# Side-chain swaps in a nanobody directed at a putative Fis-like protein

The target is a putative Fis-like DNA-binding protein from bacteria, and the sequence used may be a single domain of it. The site spans helices and adjoining loops, where acidic, basic and aromatic side chains lie close together.

Target sequence: MTQNNLDSLNETKISLRENVAEVMRHYFASLKGEEPCNVYDFFLDEIEEPLLTVVMKYTRNNQSEAARILGVSRGTLRTMLKKFDML

Starting nanobody (VHH): QVQLVESGGALVQPGGSLRLSCAASGFTVGSARLRWYRQAPGKEREWVAGMKPYTPSASYEDSVKGRFTISRDDARNTVYLQMNSLKPEDTAVYYCNVSYRGSYWGQGTQVTVSS

Predicted complex (target, then binder):
């Protein structure tokens, strides 16, 4: 069983999908009698923020380059960054 | 269980002010990611303002920056949106959203800005 970290830059041994599934199982097991609610939106937020954090670091905060790498418009990127208080 | 109840929406003239409230239960507002969204008729819902957990810092969509202020009151467990210098284009249903081990929405409160 694998930690939630990737073992290498190429991710050759542990798939992203397996890591997501393990995180999701842990999340559901950790609920304290609460009903899950809008889990899709919740986990998208949890994924988007670290993704943006890593990409912005990689580009040394170059928004145009980050938008290009992410495959989104610069306007869309700025809205995402503001939403996570990263501007 | 997380519950959110918005209030404060009203009909107001351009240039006026309103304060929206979102009363929360089932979690502490200081520990959650807090956001306001709005949806105008025939348009997609759009993000308006947000606060991260455990910090007083806030972020805003460009069209409302300087006019709107998001805040929270930990003692009342309530999130606020102070809206000043209201314009007709601010007319929308305003929604409180909380991200805390899930994503939770209030029912919305109508804000109408017209002569």
């Amino acid at each position: 069983m694998t930690q939630n970290n990737l073992d290498s830059l190429n991710e050759t041994k542990i798939s992203l999908r397996e890591n997501v599934a393990e995180v999701m199982r842990h999340y559901f097991a950790s609920l304290k009698g609460e009903e899950p609610c809008n889990v899709y939106d919740f986990f998208l937020d949890e994924i988007e923020e670290p993704l943006l954090t890593v990409v912005m670091k990689y580009t040394r905060n170059n928004q145009s380059e980050a938008a290009r790498i992410l495959g989104v418009s610069r306007g869309t990127l700025r809205t995402m960054l503001k939403k996570f208080d990263m501007l | 269980q997380v519950q959110l109840v918005e209030s404060g929406g009203a009909l107001v003239q351009p240039g006026g002010s309103l304060r929206l409230s979102c009363a929360a239960s089932g979690f502490t507002v200081g520990s959650a990611r807090l956001r306001w969204y709005r949806q105008a008729p025939g348009k997609e819902r759009e993000w308006v303002a947000g606060m991260k957990p455990y910090t007083p810092s806030a972020s805003y969509e460009d069209s409302v920056k300087g006019r709107f202020t998001i805040s929270r009151d930990d003692a009342r467990n309530t999130v606020y949106l102070q809206m000043n210098s209201l314009k007709p284009e601010d007319t929308a249903v305003y929604y409180c959203n909380v991200s805390y081990r899930g994503s939770y929405w209030g029912q919305g409160t109508q804000v109408t800005v017209s002569s």

Numbering runs sequentially along each chain, not by an antibody scheme. All structures and binding outcomes here come from computational prediction, not measurement. Each candidate makes one swap in the reference, meaning the best binder so far, initially the starting nanobody.

## 1. G102P

G102P is predicted to make the binder bind far worse, and it is not kept. In CDR3, Gly102 only grazes the target's Tyr27, Cys37 and Phe42. With proline, no reliable bound arrangement emerges. Proline restricts the backbone and removes its amide hydrogen, which may disrupt a loop running close to the target.

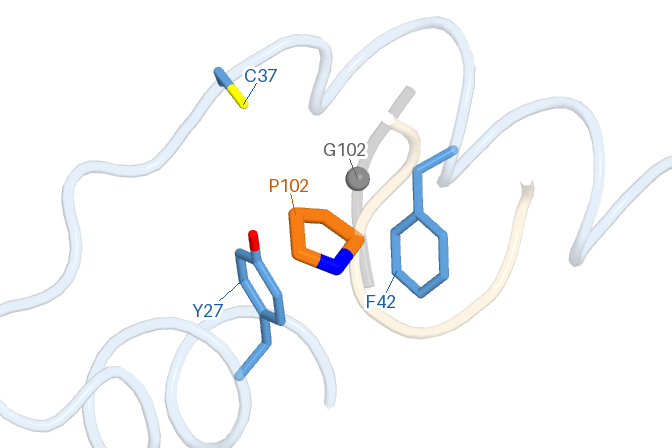
G102P beside target Tyr27, Cys37 and Phe42, with the old side chain gray, the new one orange and target residues blue. Throughout, dashed lines are the polar contacts of just the one model drawn; only those that persist from model to model count as bonds in the text.

## 2. Y54G

Against the reference, Y54G is computed to bind better, and it is carried forward. Neither tyrosine nor glycine at this CDR2 position makes a lasting contact with the target, so contacts do not explain the gain. Added loop flexibility is one possibility.

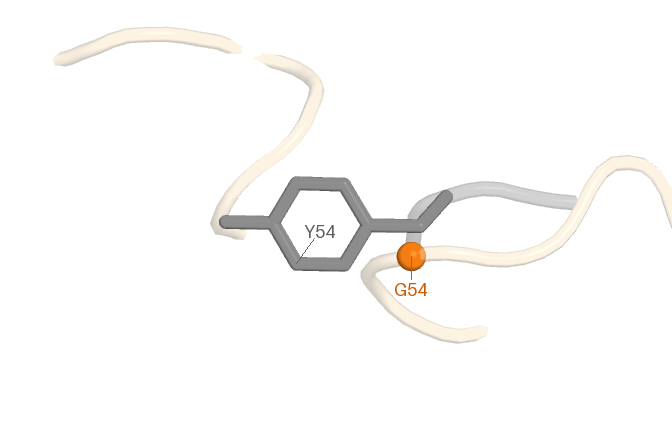
Y54G, with no target residue near enough to be drawn.

## 3. G102W

Next to the reference, the G102W variant is expected to bind far worse, so glycine stays. Its light contacts with target Tyr27, Cys37 and Phe42 give way to a complex that cannot be modelled with confidence. Since proline fares similarly, this CDR3 position probably has little room for a side chain or needs a backbone shape that favors glycine.

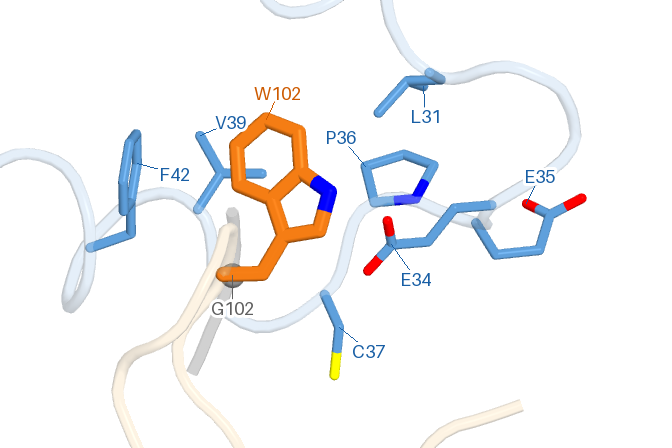
G102W with target Leu31, Glu34, Glu35, Pro36, Cys37, Val39 and Phe42.

## 4. S59Y

S59Y improves the binder's predicted binding and joins Y54G in the reference. In CDR2, Ser59 hydrogen-bonds to the backbone of target Lys82 and rests against Asp85. Tyrosine bonds to the Lys83 backbone instead and lies across Lys83, Phe84 and Asp85.

Elsewhere, binder Arg35 gains a hydrogen bond to the target's Lys83 backbone and binder Ser103 settles against target Phe42, while binder Ser57 loses its bond to target Asp85. The larger side chain plausibly covers this helix end more fully.

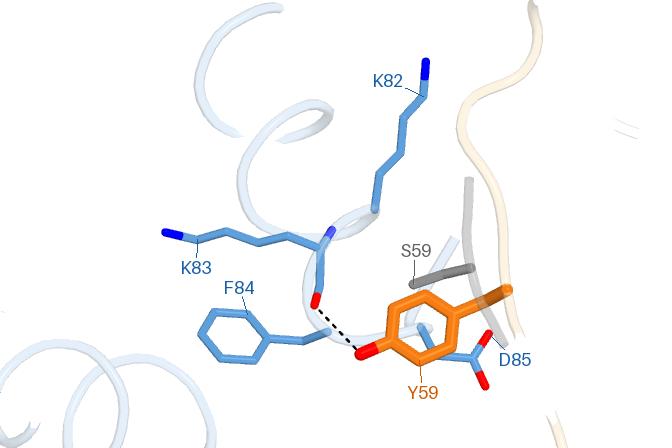
S59Y with target Lys82, Lys83, Phe84 and Asp85.

## 5. R101G

Compared with the reference, R101G gives far worse modelled binding and is set aside. Arg101 in CDR3 bonds through its backbone to target Tyr27, hydrogen-bonds to both the side chain and backbone of Ser30, and forms a salt bridge with Glu34. The glycine variant has no dependable placement on the target. Arginine's reach and charge probably anchor the loop, which glycine may also loosen.

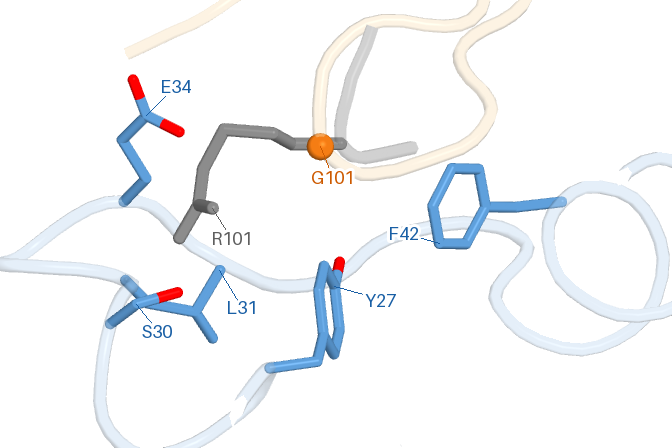
R101G with target Tyr27, Ser30, Leu31, Glu34 and Phe42.

## 6. Y104R

The Y104R variant is predicted to bind worse than the reference, which stands. Tyr104 in CDR3 leans against target Cys37. Arginine keeps that contact and adds a salt bridge with target Glu34, so the contacts alone do not account for the decline. An exposed charge pair may be worth less than the ring's shape and rigidity.

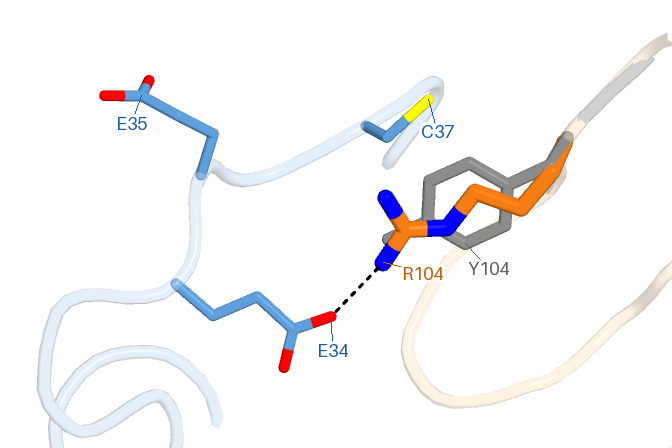
Y104R with target Glu34, Glu35 and Cys37.

## 7. S99M

S99M makes the binder bind better in the prediction, and the reference now carries Y54G+S59Y+S99M. Ser99 in CDR3 scarcely reaches target Phe42 and Asp45, whereas methionine packs against both. Its long, flexible, nonpolar side chain suits an aromatic neighbor and likely fills space that serine leaves open.

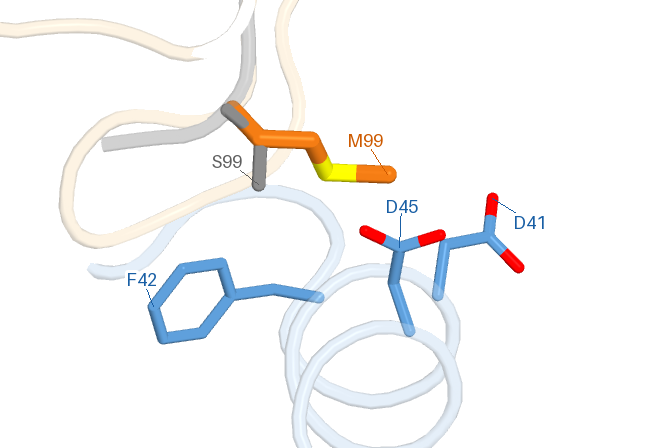
S99M with target Asp41, Phe42 and Asp45.

## 8. S103T

Set against the reference, S103T is computed to bind worse and is dropped. Ser103 in CDR3 makes a backbone-to-backbone hydrogen bond with target Cys37, bonds through its backbone to Asn38, and sits against Phe42. Threonine retains those bonds and adds others to the Asn38 and Phe42 backbones, but its packing moves from Phe42 to Asn38 and Asp41. Binder Arg35 also comes to rest on target Lys83.

The added hydrogen bonds bring no net benefit, perhaps because threonine's extra methyl group disturbs a close fit.

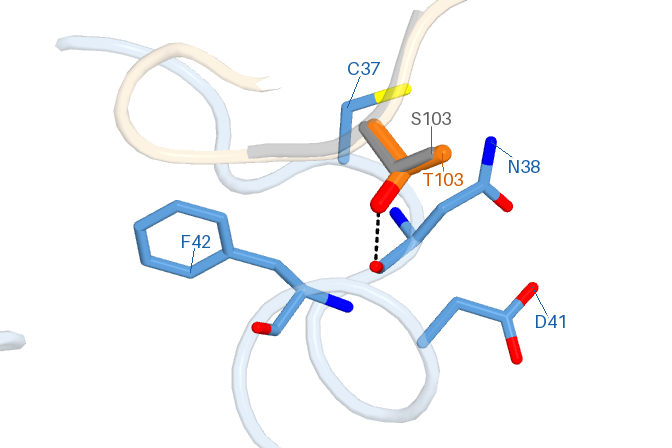
S103T with target Cys37, Asn38, Asp41 and Phe42.

## 9. S57R

The S57R variant is expected to bind about as well as the reference and is not adopted. Ser57 in CDR2 now has no persistent target contact, while arginine lies against target Asp85 and forms a salt bridge with it. Binder Met99 and Ser103 pick up contacts with target Asp41, and binder Arg35 trades its backbone hydrogen bond to target Lys83 for packing. These changes may offset one another, or the new bridge may be too exposed to add much.

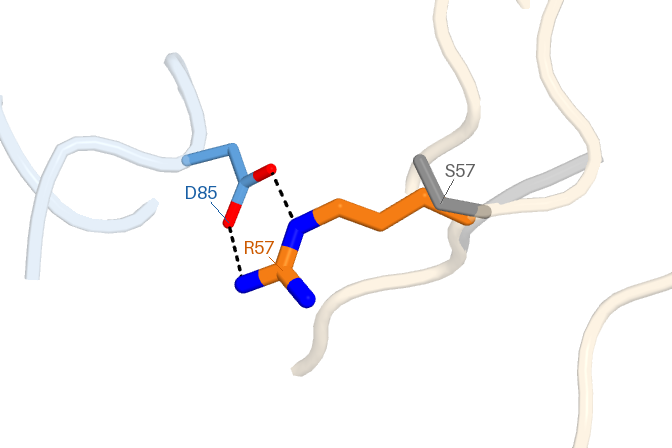
S57R with target Asp85.

## 10. Y104N

Y104N weakens the binder's predicted binding, so tyrosine remains in CDR3. The shorter asparagine only brushes target Cys37, which the ring packs against. Binder Lys52 also loses its salt bridge with target Glu49, and binder Arg101 a hydrogen bond to target Ser30. Together with the arginine result, this suggests that the aromatic ring helps seat the loop.

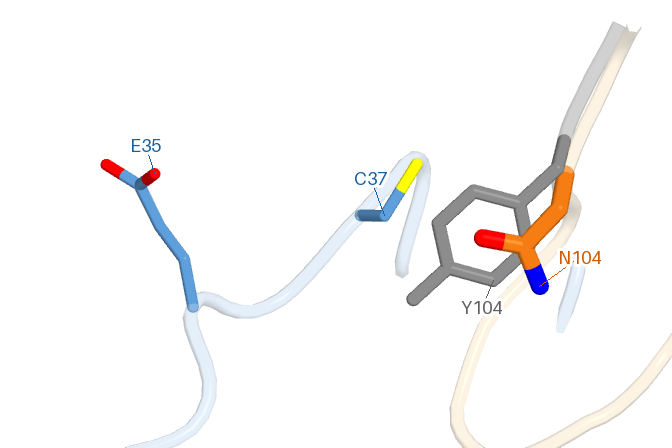
Y104N with target Glu35 and Cys37.

## 11. G30N

Relative to the reference, G30N leaves computed binding about the same and is not retained. Neither glycine nor asparagine at this CDR1 position holds a contact with the target, consistent with a location outside the interface.

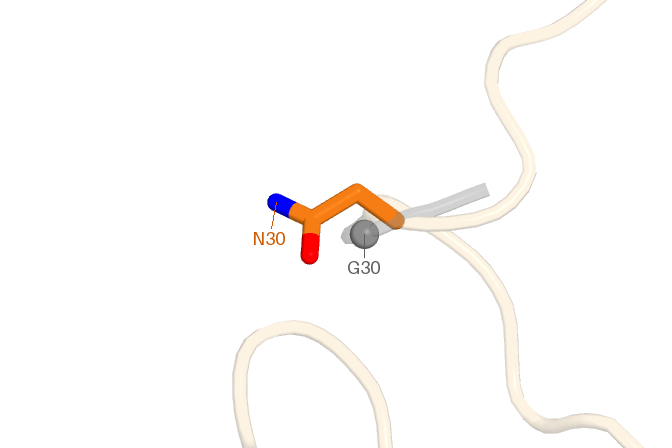
G30N, with no target residue within drawing range.

## 12. S31D

Beside the reference, the S31D variant is predicted to bind about equally well, and serine stays. This CDR1 position makes no stable target contact before or after the swap, so the added negative charge has no evident partner. Binder Ser103 gains a hydrogen bond and packing with target Asp41, without clear benefit.

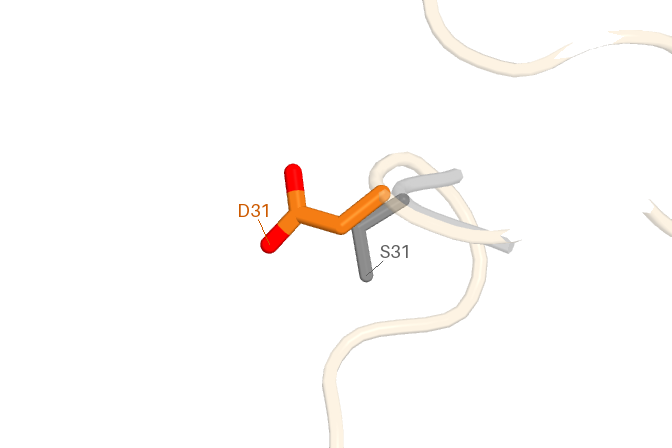
S31D, with no target residue close enough to show.

## 13. Y100L

Y100L makes little difference to the binder's modelled binding, and the reference is unchanged. Tyr100 in CDR3 just skims target Phe42, and leucine skims Phe42 and Glu34, so the ring appears dispensable here.

Elsewhere, binder Arg35 and Tyr59 lose their hydrogen bonds to the target's Lys83 backbone, and Arg35 packs close to that lysine's like charge. Binder Tyr59 also leaves target Phe84, while binder Met99 reaches target Asp41. The interface seems to tolerate this rearrangement.

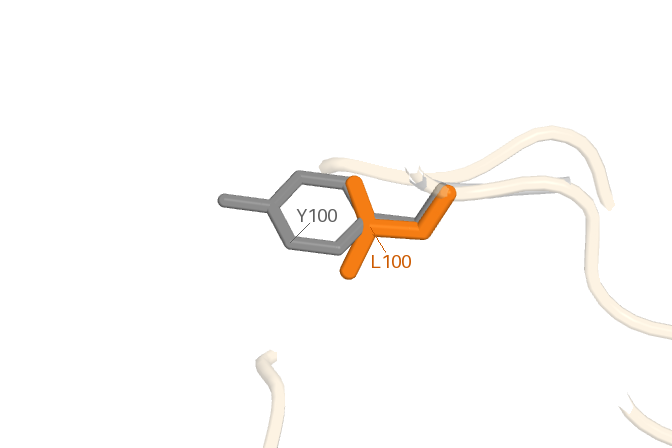
Y100L, with no target residue near enough to appear.

## 14. R33F

Against the reference, R33F is computed to bind far worse and is discarded. Arg33 in CDR1 forms salt bridges with target Asp45 and Glu49 and packs against Phe84. With phenylalanine, no credible complex is obtained. A ring could in principle pack against Phe84 but cannot pair with the carboxylates, so positive charge is probably what this spot needs.

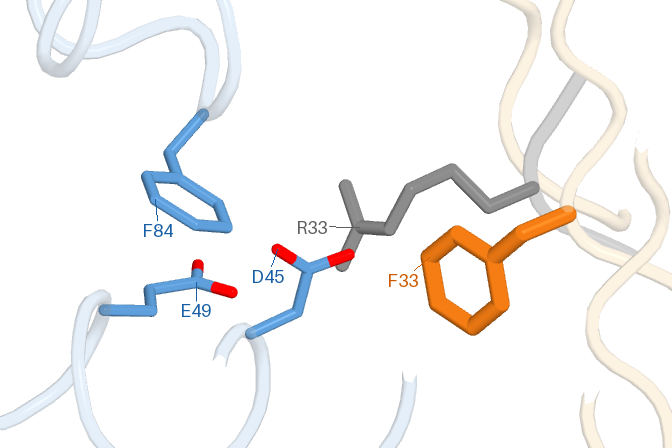
R33F with target Asp45, Glu49 and Phe84.

## 15. K52S

Next to the reference, the K52S variant is expected to bind far worse, so lysine stays. Lys52 in CDR2 forms a salt bridge with target Glu49 and a hydrogen bond to the Phe84 backbone. Serine, short and neutral, keeps no regular target contact. Binder Arg33 also loses its bridge to target Asp45, and binder Tyr59 its bond to the target's Lys83 backbone, suggesting that the lysine steadies the surrounding network.

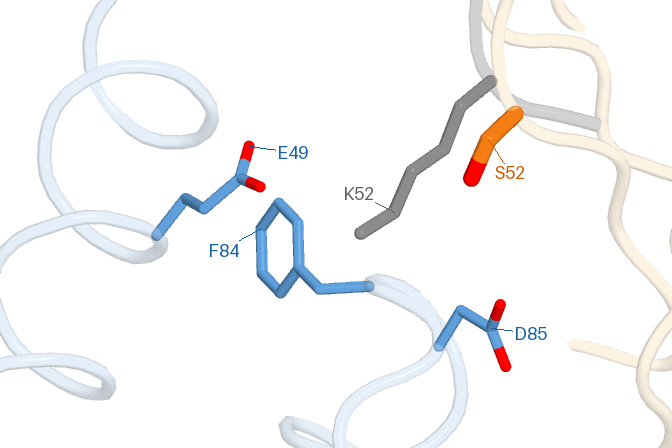
K52S with target Glu49, Phe84 and Asp85.

## 16. Y59M

Y59M leaves the binder's predicted binding essentially unchanged and is not carried forward. Tyr59 in CDR2 covers target Lys82 through Asp85 and bonds to the Lys83 backbone, whereas methionine packs only against Asp85. Binder Arg35 exchanges its bond to that backbone for packing near the lysine's like charge, and binder Met99 gains contact with target Asp41.

The contacts do not explain why methionine keeps pace. Since tyrosine outdoes serine and methionine matches tyrosine, size may matter more than the ring or its hydrogen bond.

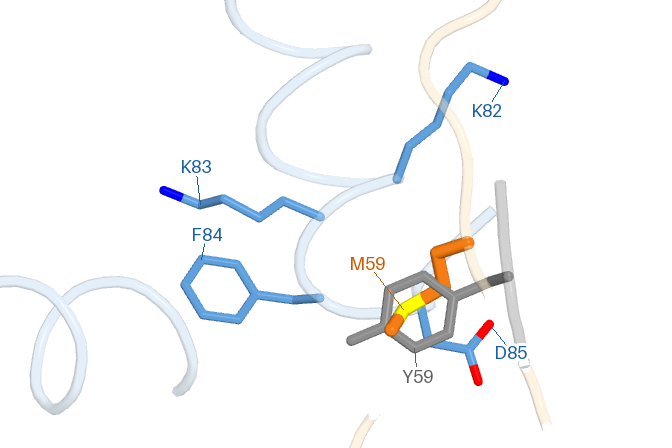
Y59M with target Lys82, Lys83, Phe84 and Asp85.

## The resulting design

The best design overall is Y54G+S59Y+S99M. It is predicted to bind far better than the starting nanobody, with moderate confidence in the modelled interface.

Final sequence: QVQLVESGGALVQPGGSLRLSCAASGFTVGSARLRWYRQAPGKEREWVAGMKPGTPSAYYEDSVKGRFTISRDDARNTVYLQMNSLKPEDTAVYYCNVMYRGSYWGQGTQVTVSS

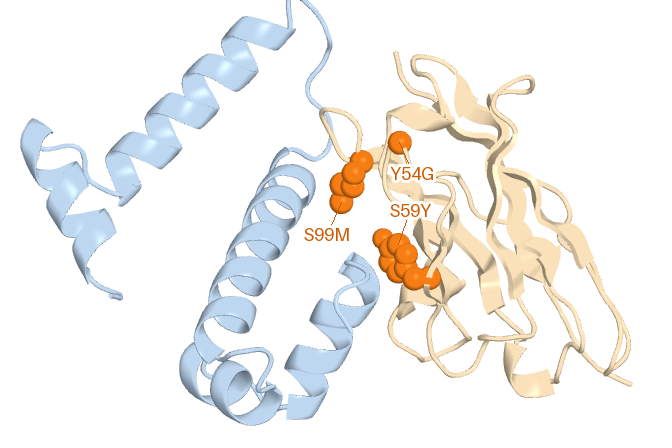
The whole final complex, with the target pale blue, the binder pale orange and side chains that differ from the start as orange spheres.

## What the predictions favor against this target

The predictions favor long, positively charged binder side chains facing the target's acidic residues: Arg33 toward Asp45 and Glu49, Lys52 toward Glu49, and Arg101 toward Glu34. The neutral replacement tried at each is heavily penalized. Binder Arg35 also pairs with target Asp45, and framework Trp47 and Asp62 meet the target's Lys82 region, though none of these is varied here.

Around target Cys37 and Phe42, the models prefer a closely fitted CDR3, with nonpolar Met99, small Gly102, unbranched Ser103 and aromatic Tyr104. In CDR2 they favor a sizeable side chain at 59, either tyrosine or methionine, and glycine over tyrosine at 54 for reasons that remain unclear. Binder positions 30, 31, 57 and 100 tolerate the swaps tried.

The predictions argue against removing the basic anchors, placing proline or bulk at 102, branching at 103, or replacing the ring at 104 with arginine or asparagine. An extra salt bridge or hydrogen bond does not by itself improve computed binding.